# Designing an antibody against Pseudomonas Cro

An aspartate sits in a short loop between two strands of the Pseudomonas regulatory protein Cro, offering both its negative charge and its backbone to a binder. Ours is an antibody Fv, a paired heavy-chain and light-chain variable domain. All structures and binding effects here are computed, and none has been measured.

Target sequence: MERISLSDFVTKIGQARVARALGCKPASIAKALKARRNIEVSVDTDGSCIAQEVRPFPSIAPDDLELQQAKSSSLA

Starting antibody: VH: QVQLVQSGAEVKKPGSSVKVSCKVSGGSIKRTDINWVRQAPGQGLEWMGRINLLLRMPNYAQKFQGRVTITADESTSTAYMELSSLRSEDTAVYYCARRDKKENKYIWGQGTMVTVSS VL: DIQMTQSPSSLSASVGDRVTITCQASQDVRINVNWYQHKPGKAPNLLISDASSLLTGVPSRFSGSGSGTHFTFTISSLQPEDIATYYCQHATFLTGPTFGQGTKLEIK

Predicted complex (target, then binder):
């Protein structure tokens, strides 16, 4: 299986073909790229694909948690 | 049982074209890759290009870009490779191949000898 | 196109020997490298996909490793039936697979 970022895949074969490969609408690909989501595509030799999104964990560091609590207090 | 059956041997003159067929029997070419590989006498394997039938997308090796055209007819389960502007160095056995995911191996055609001579 | 450079071009070894063949890609191909065995009079036979994944029915003495640009194929204990020419191939979907020049393996 070949691994390629979603953006690189779109650059190589075009948004419509990527959407066809993933079984979704071209607009869904455009939205994911605009949102800069970290999506990696595993491509088999027949062009069939599985996509996985990689996100940070934990999503909130201790310093960010303290800032988030401060924001909530000011809104109250 | 999936088999790839290629068209027969051809003798061609320099500057002409050849079109080799590859019929998939016992299965379908839908959603598959059909690859074309050649081997000149005393040489190694050389990938020429493929057609992906999920995406309806051909890709060609840079060496053959502009001389090779790979197509397919899904209704007859047949892929084609056409090589134009033939030269003597194009003398080779031409193979089509596709991957059988169930057996996790490639299924190869029997090969087609193309001889280019004046 | 991605160039695949194989080493050595030929190799002579005894039954039971450990055999190692290397392959260098001209650019990063991650793990997208296949290894083929090609015996005289037969179609090429895929042994290893994705650098290290052994195909169904392939004996466990065959192995592969590597990522990026440097790849290794190993036969842990050479058997007489392993006489063949071996090819590495990058197997990227978009550029198509180019082959190394081959390594001819012979028994002493």
């Amino acid at each position: 299986m070949e691994r390629i970022s979603l953006s690189d895949f779109v650059t190589k074969i075009g948004q419509a073909r990527v959407a066809r490969a993933l079984g979704c609408k071209p607009a869904s690909i455009a939205k994911a790229l605009k949102a800069r989501r970290n999506i990696e595509v595993s491509v088999d030799t027949d062009g069939s694909c599985i996509a996985q999104e990689v996100r940070p964990f934990p999503s909130i560091a201790p310093d960010d948690l303290e800032l988030q609590q401060a924001k909530s207090s000011s809104l109250a | 049982q999936v088999q790839l059956v290629q068209s027969g041997a051809e003798v061609k003159k320099p500057g002409s074209s050849v079109k080799v067929s590859c019929k998939v029997s016992g299965g379908s070419i839908k959603r598959t890759d059909i690859n074309w590989v050649r081997q000149a006498p005393g040489q190694g394997l050389e990938w020429m290009g493929r057609i992906n039938l999920l995406l309806r997308m051909p890709n060609y090796a840079q060496k053959f870009q502009g001389r090779v055209t790979i197509t397919a007819d899904e209704s007859t389960s047949t892929a084609y490779m056409e090589l134009s502007s033939l030269r003597s160095e194009d003398t080779a056995v031409y193979y089509c191949a596709r991957r059988d995911k169930k057996e996790n191996k490639y299924i190869w055609g029997q090969g087609t000898m193309v001889t280019v001579s004046s | 196109d991605i160039q695949m450079t194989q080493s050595p071009s030929s190799l002579s070894a005894s039954v039971g020997d450990r055999v190692t063949i290397t392959c260098q890609a001209s650019q990063d191909v991650r793990i997208n490298v296949n290894w083929y065995q090609h015996k005289p009079g037969k179609a090429p036979n895929l042994l290893i996909s994705d650098a290290s994944s052994l195909l169904t029915g392939v004996p466990s003495r065959f192995s592969g490793s590597g990522s990026g640009t440097h790849f290794t194929f190993t036969i842990s204990s050479l058997q007489p039936e392993d006489i063949a020419t071996y090819y590495c191939q990058h197997a990227t979907f978009l550029t198509g697979p180019t082959f190394g020049q081959g390594t001819k393996l012979e028994i002493k």

Numbering runs sequentially along each chain, without an antibody numbering scheme. The aspartate is target D46, which shares its loop with T45 and is flanked by strand residues V43, D44, G47 and S48. The site also includes a helical stretch (F9, K12, I13, R17, R20, A21) and the N-terminus (M1, E2, I4).

Each mutant is compared with the parent sequence, the best design so far. CDR-H1 to H3 and CDR-L1 to L3 are the heavy-chain and light-chain binding loops.

## Heavy-chain R to L at position 99, K to Y at position 101

Both residues lie in CDR-H3. R99 grazes target T45, while K101 forms salt bridges with target D44 and D46 and a hydrogen bond to S48.

Under these substitutions, predicted affinity holds roughly steady, and the parent stays. Neither new residue keeps a stable contact, but heavy-chain K102 now pairs with target D44. The neighboring lysine may compensate, even as heavy-chain D100 and E103 approach the like-charged D46.

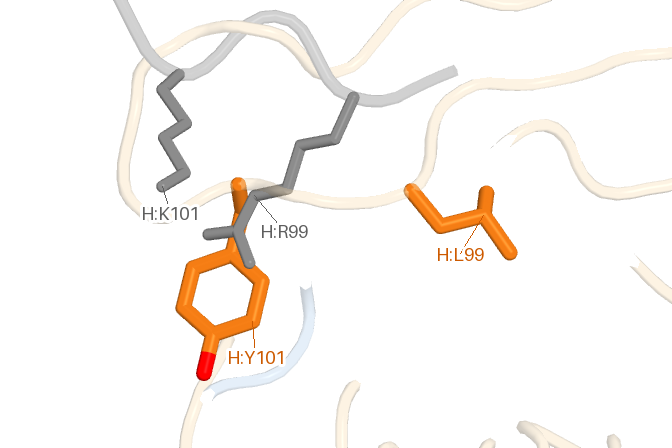
Heavy-chain K to Y at position 101 and R to L at position 99, with the old binder overlaid on the new pose; close-ups show old side chains gray, new ones orange and target residues blue, though none is near enough here. In every panel, a dashed line is a polar contact in that particular model; a bond that most other predictions lack is treated as absent in the text.

## Heavy-chain L to A at position 55, light-chain D to L at position 50

Heavy-chain L55, in CDR-H2, rests against target A21. Light-chain D50, in CDR-L2, has no lasting contact.

With this pair, the modelled complex seems more loosely bound, and the parent is kept. The mutant cannot be placed reliably. Alanine may be too short to cover A21, but the light-chain substitution could also contribute.

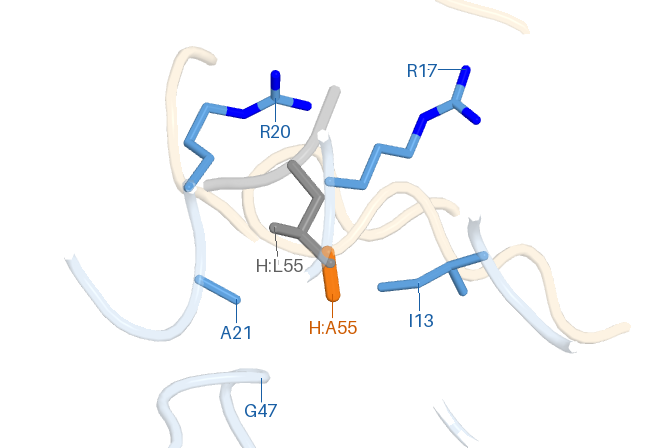
Heavy-chain L to A at position 55, with target I13, R17, R20, A21 and G47.

## Heavy-chain R to D at position 56

This substitution reverses a charge in CDR-H2. R56 makes a backbone hydrogen bond to target R17 and lies near the positive R20.

The substitution leaves the antibody a stronger predicted binder, and this mutant becomes the parent. D56 keeps the backbone bond, while heavy-chain L54 loses contact with target S48. No salt bridge appears at position 56, so the gain probably comes from relieving repulsion between arginines.

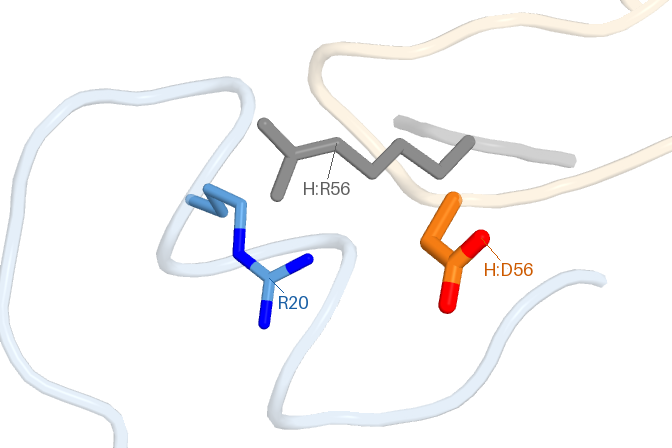
Heavy-chain R to D at position 56, beside target R20.

## Heavy-chain D to P at position 56, K to W at position 101

D56 holds the backbone bond to target R17, and K101 engages target D44, D46 and S48.

The pair is likely a large setback for predicted binding and is dropped. No trustworthy pose emerges. Proline restricts the backbone and lacks an amide hydrogen, while tryptophan puts uncharged bulk beside two carboxylates. Either could be responsible, though the earlier tyrosine mutant shows that K101 can sometimes be spared.

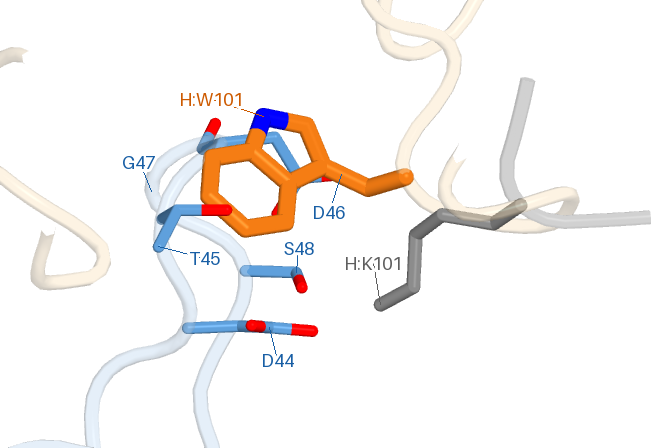
Heavy-chain K to W at position 101, overlaid on the parent's pose with target D44, T45, D46, G47 and S48.

## Heavy-chain D to F at position 33, R to G at position 99, K to E at position 101; light-chain A to G at position 91

All four residues face the target's acidic loop. Heavy-chain D33, in CDR-H1, lies against D46; in this parent R99 pairs with D44, and K101 with both aspartates. Light-chain A91, in CDR-L3, brushes T45.

The predicted change in binding is a large decrease, so the parent stands. The docking is uncertain. Removing two positive charges and adding a negative one plausibly repels the loop, although no substitution is isolated.

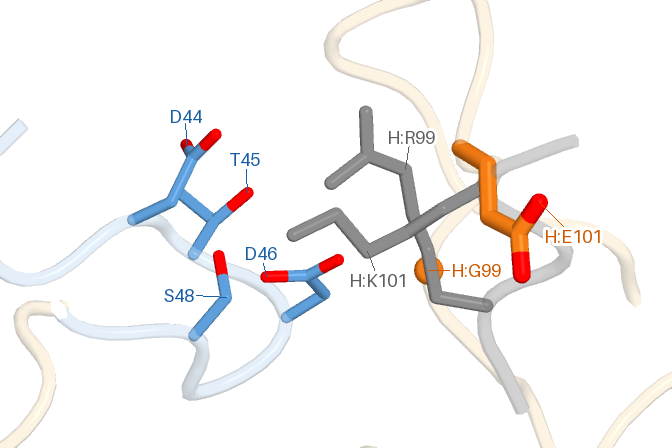
Heavy-chain K to E at position 101 and R to G at position 99, with target D44, T45, D46 and S48.

## Heavy-chain D to L at position 33, R to L at position 50; light-chain D to E at position 50, T to S at position 92

Heavy-chain D33 touches target D46, while R50, in CDR-H2, has no consistent partner. Light-chain D50 skims target M1, and T92, in CDR-L3, touches and hydrogen-bonds to E2.

From what the model says, this set likely diminishes binding greatly, and it is discarded. Without a dependable pose, the contacts cannot tell us which substitution is costly.

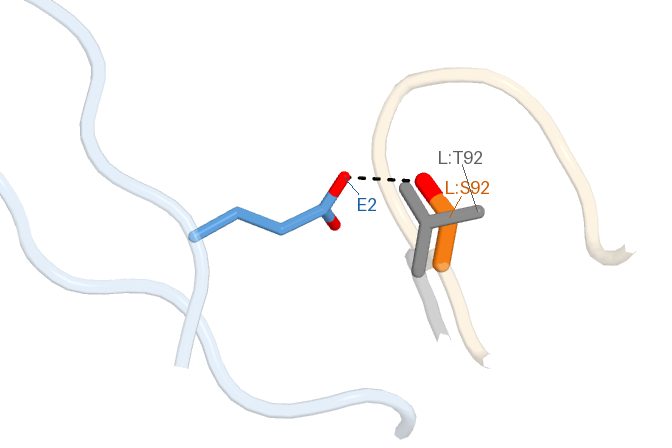
Light-chain T to S at position 92, beside target E2.

## Heavy-chain D to E at position 56

Glutamate extends the acidic side chain by one carbon, at the position where D56 makes its backbone bond to target R17.

Under this substitution, expected affinity stays about level, and D56 is retained. The backbone bond persists, though light-chain R30 no longer rests against target R3. Both acids avoid placing a positive charge near target R20, which may explain why length matters little.

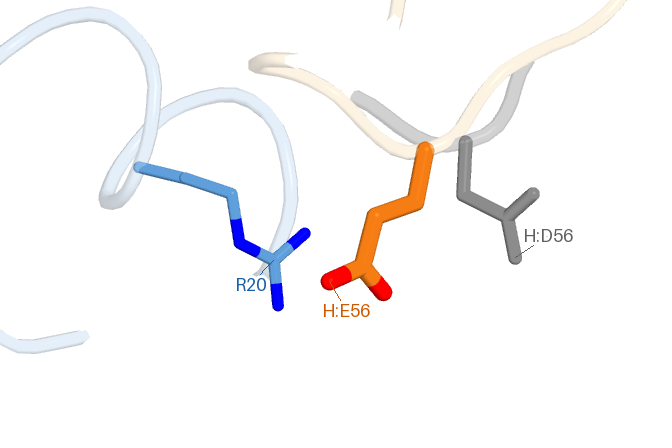
Heavy-chain D to E at position 56, beside target R20.

## Heavy-chain L to R at position 55

In this parent, L55 lies against target R17 and A21 and makes a backbone hydrogen bond to R17.

With arginine here, the modelled complex seems far more loosely bound, so leucine stays. No convincing pose is found, but the lone substitution pins the loss on this position. A long, positive side chain probably suits neither nonpolar A21 nor the nearby target arginines. The earlier alanine mutant also fits a preference for leucine's nonpolar bulk.

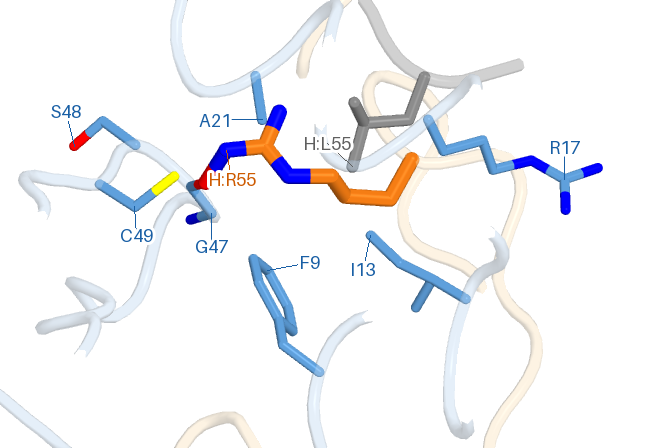
Heavy-chain L to R at position 55, with target F9, I13, R17, A21, G47, S48 and C49.

## Heavy-chain R to M at position 99, light-chain N to Y at position 32

Heavy-chain R99 forms a salt bridge with target D44. Light-chain N32, in CDR-L1, lightly touches target M1 and E2.

These substitutions leave the antibody a weaker predicted binder and are not kept. Y32 rests on target M1 and hydrogen-bonds to its backbone, but M99 only grazes T45. Light-chain F93 loses its backbone bond to target E2, and light-chain R30 moves off R3. The lost bonds may outweigh the new one; since the earlier L99 mutant was tolerated, losing arginine need not be the cause.

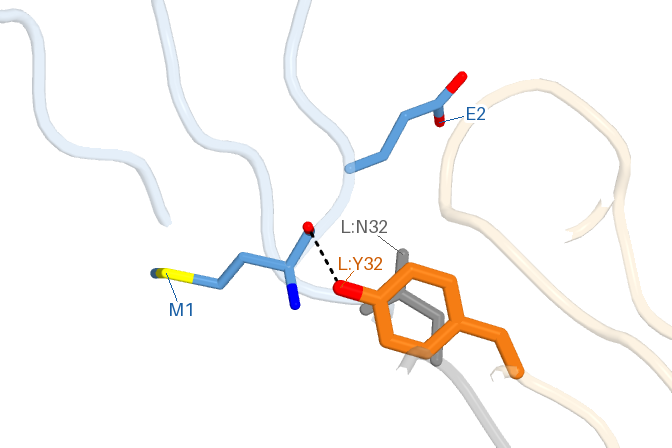
Light-chain N to Y at position 32, with target M1 and E2.

## Heavy-chain R to Y at position 50, D to S at position 56; light-chain T to R at position 92, L to M at position 94

Heavy-chain R50 has no stable contact, and D56 bonds to target R17. In CDR-L3, light-chain T92 bonds to target E2, while L94 nestles among E2, I4, F9 and K12, with backbone bonds to E2 and K12.

The combination is likely a major setback in the prediction, and the parent remains. Its placement is unreliable. Arginine might seem a natural partner for E2, but it could crowd that spot, and three other substitutions obscure its effect.

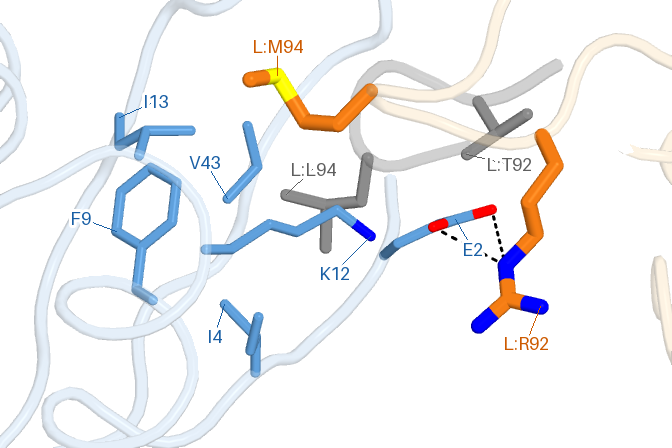
Light-chain L to M at position 94 and T to R at position 92, with target E2, I4, F9, K12, I13 and V43.

## Light-chain R to S at position 30, T to S at position 92

R30, in CDR-L1, lies against the like-charged target R3. T92 touches and hydrogen-bonds to target E2.

The computed change in binding is an increase, and both serines enter the parent. S30 makes no lasting contact, while S92 keeps the bond to E2. Relief of another arginine repulsion is a plausible reason, though the two effects are not separated. S92 also appeared in an earlier losing set, so a group's result cannot be assigned to each member.

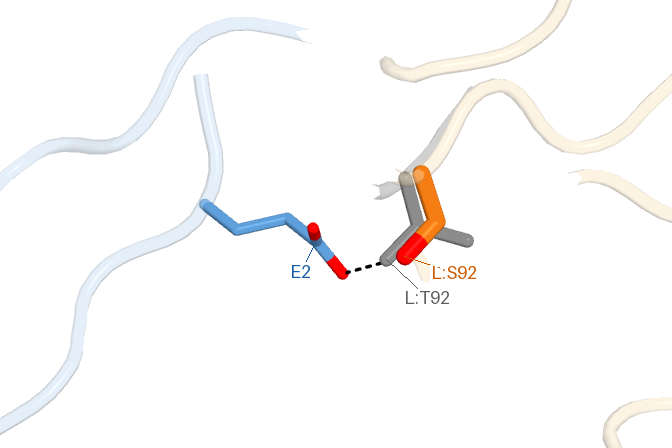
Light-chain T to S at position 92, beside target E2.

## Light-chain L to Q at position 55, S to T at position 92

Light-chain L55, in CDR-L2, has no steady partner on the target. S92 hydrogen-bonds to target E2.

According to the model, this pair likely diminishes binding sharply, and the parent is unchanged. T92 touches E2 without the hydrogen bond, and light-chain L94 loses its backbone bond to target K12. Q55 makes no stable contact. Threonine did bond to E2 in an earlier parent, so its extra methyl group is an incomplete explanation, and Q55 may act indirectly.

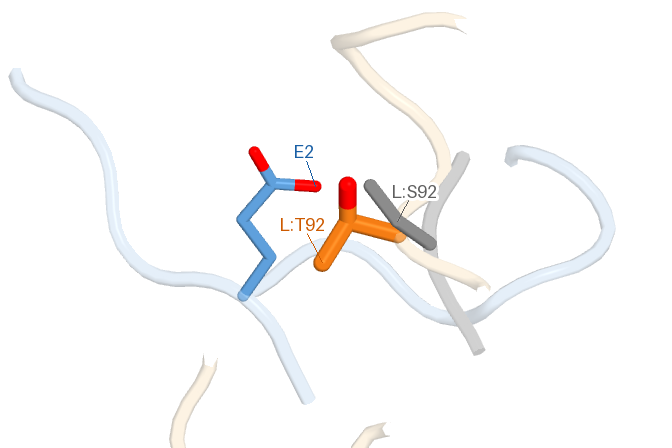
Light-chain S to T at position 92, beside target E2.

## Heavy-chain D to Y at position 33, R to M at position 50, L to R at position 54; light-chain F to L at position 93

Heavy-chain D33 touches target D46, R50 lacks a regular partner, and L54, in CDR-H2, skims R20. Light-chain F93, in CDR-L3, covers target V43, T45, D46 and G47 and makes a backbone bond to E2.

Under these substitutions, predicted affinity falls steeply, and none is adopted. The pose is unresolved. Putting arginine near target R20 and removing a broad aromatic contact are both plausible costs.

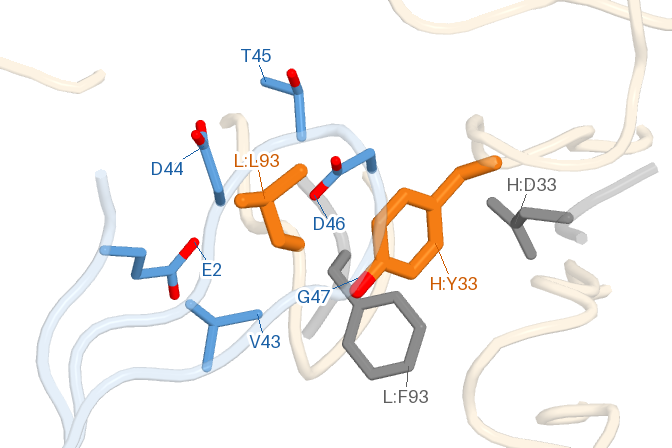
Light-chain F to L at position 93 and heavy-chain D to Y at position 33, with target E2, V43, D44, T45, D46 and G47.

## Heavy-chain D to V at position 33, L to F at position 54; light-chain L to F at position 94, T to Q at position 95

Heavy-chain D33 touches target D46, and L54 skims R20. Light-chain L94 contacts target E2, I4, F9 and K12, while its CDR-L3 neighbor T95 has no lasting contact.

With this set, the modelled complex seems more tightly bound, and all four substitutions are carried forward. Heavy-chain V33 meets D46 without a competing negative charge, and F54 spreads across target R20, A21 and G47. Light-chain F94 adds target V43, F93 gains F9 and I13, and Q95 remains without a partner.

Broader nonpolar contact may outweigh the losses: light-chain position 94 gives up its backbone bonds, and heavy-chain L55 no longer rests against target R17. No single substitution can claim the gain.

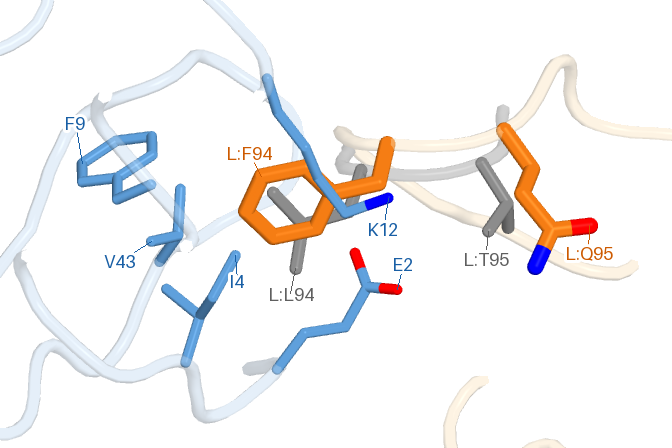
Light-chain L to F at position 94 and T to Q at position 95, with target E2, I4, F9, K12 and V43.

## Heavy-chain R to N at position 31, K to L at position 105

Neither R31, in CDR-H1, nor K105, in CDR-H3, contacts the target consistently.

The pair leaves the antibody a stronger predicted binder, and this mutant becomes the parent. N31 hydrogen-bonds to target R20, while L105 has no steady contact. A neutral amide can accept a bond from arginine, which offers a likely explanation, although L105 may contribute indirectly.

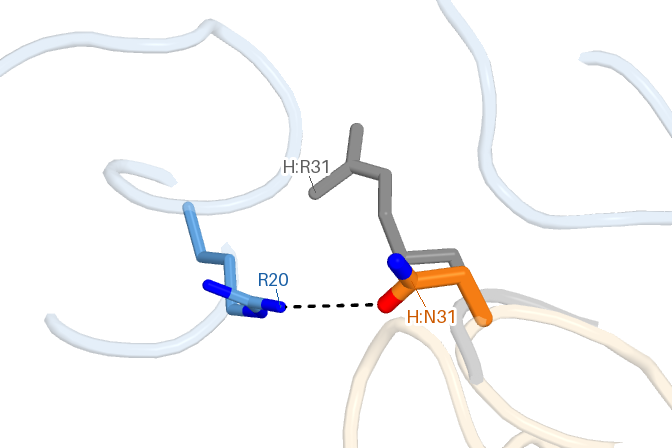
Heavy-chain R to N at position 31, beside target R20.

## What Cro wants from a binder

That last mutant is the best design overall, with a confidently modelled interface and predicted binding far better than the starting antibody's.

Final antibody: VH: QVQLVQSGAEVKKPGSSVKVSCKVSGGSIKNTVINWVRQAPGQGLEWMGRINLFLDMPNYAQKFQGRVTITADESTSTAYMELSSLRSEDTAVYYCARRDKKENLYIWGQGTMVTVSS VL: DIQMTQSPSSLSASVGDRVTITCQASQDVSINVNWYQHKPGKAPNLLISDASSLLTGVPSRFSGSGSGTHFTFTISSLQPEDIATYYCQHASFFQGPTFGQGTKLEIK

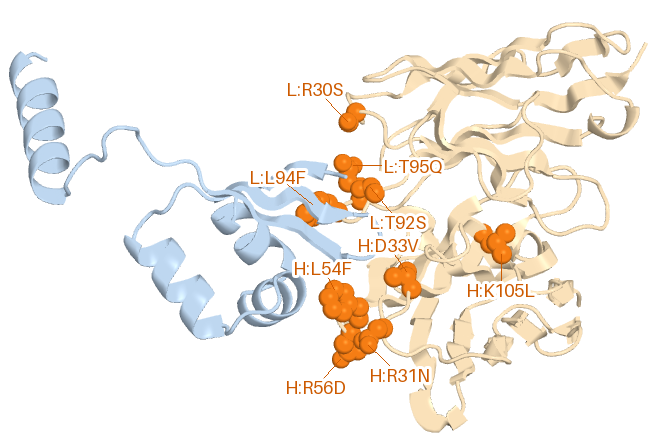
The whole final complex, with the target pale blue, the binder pale orange and side chains that differ from the start as orange spheres.

Along the target's R17 and R20 helix, the predictions favor nonpolar bulk at heavy-chain positions 54, 55 and 57 (F, L and M), either acid at 56, and a hydrogen-bond acceptor such as N31.

Around target D44 and D46, they favor a positive partner, normally heavy-chain K101, though K102 may stand in. Heavy-chain N52 bonds to the D46 backbone and compact V33 rests alongside; every mutant with a larger residue at 33 lost ground, always with other substitutions present.

Over target I4, F9, I13 and V43, the favored design places aromatic light-chain F93 and F94, while small, polar S92 and N32 bond to target E2 and M1.

The predictions argue against positive side chains facing the target's arginines, most clearly at heavy-chain positions 55 and 56. More tentatively, they disfavor acidic replacements facing D44 and D46, proline at heavy-chain position 56, and smaller side chains at heavy-chain position 55 or light-chain position 93.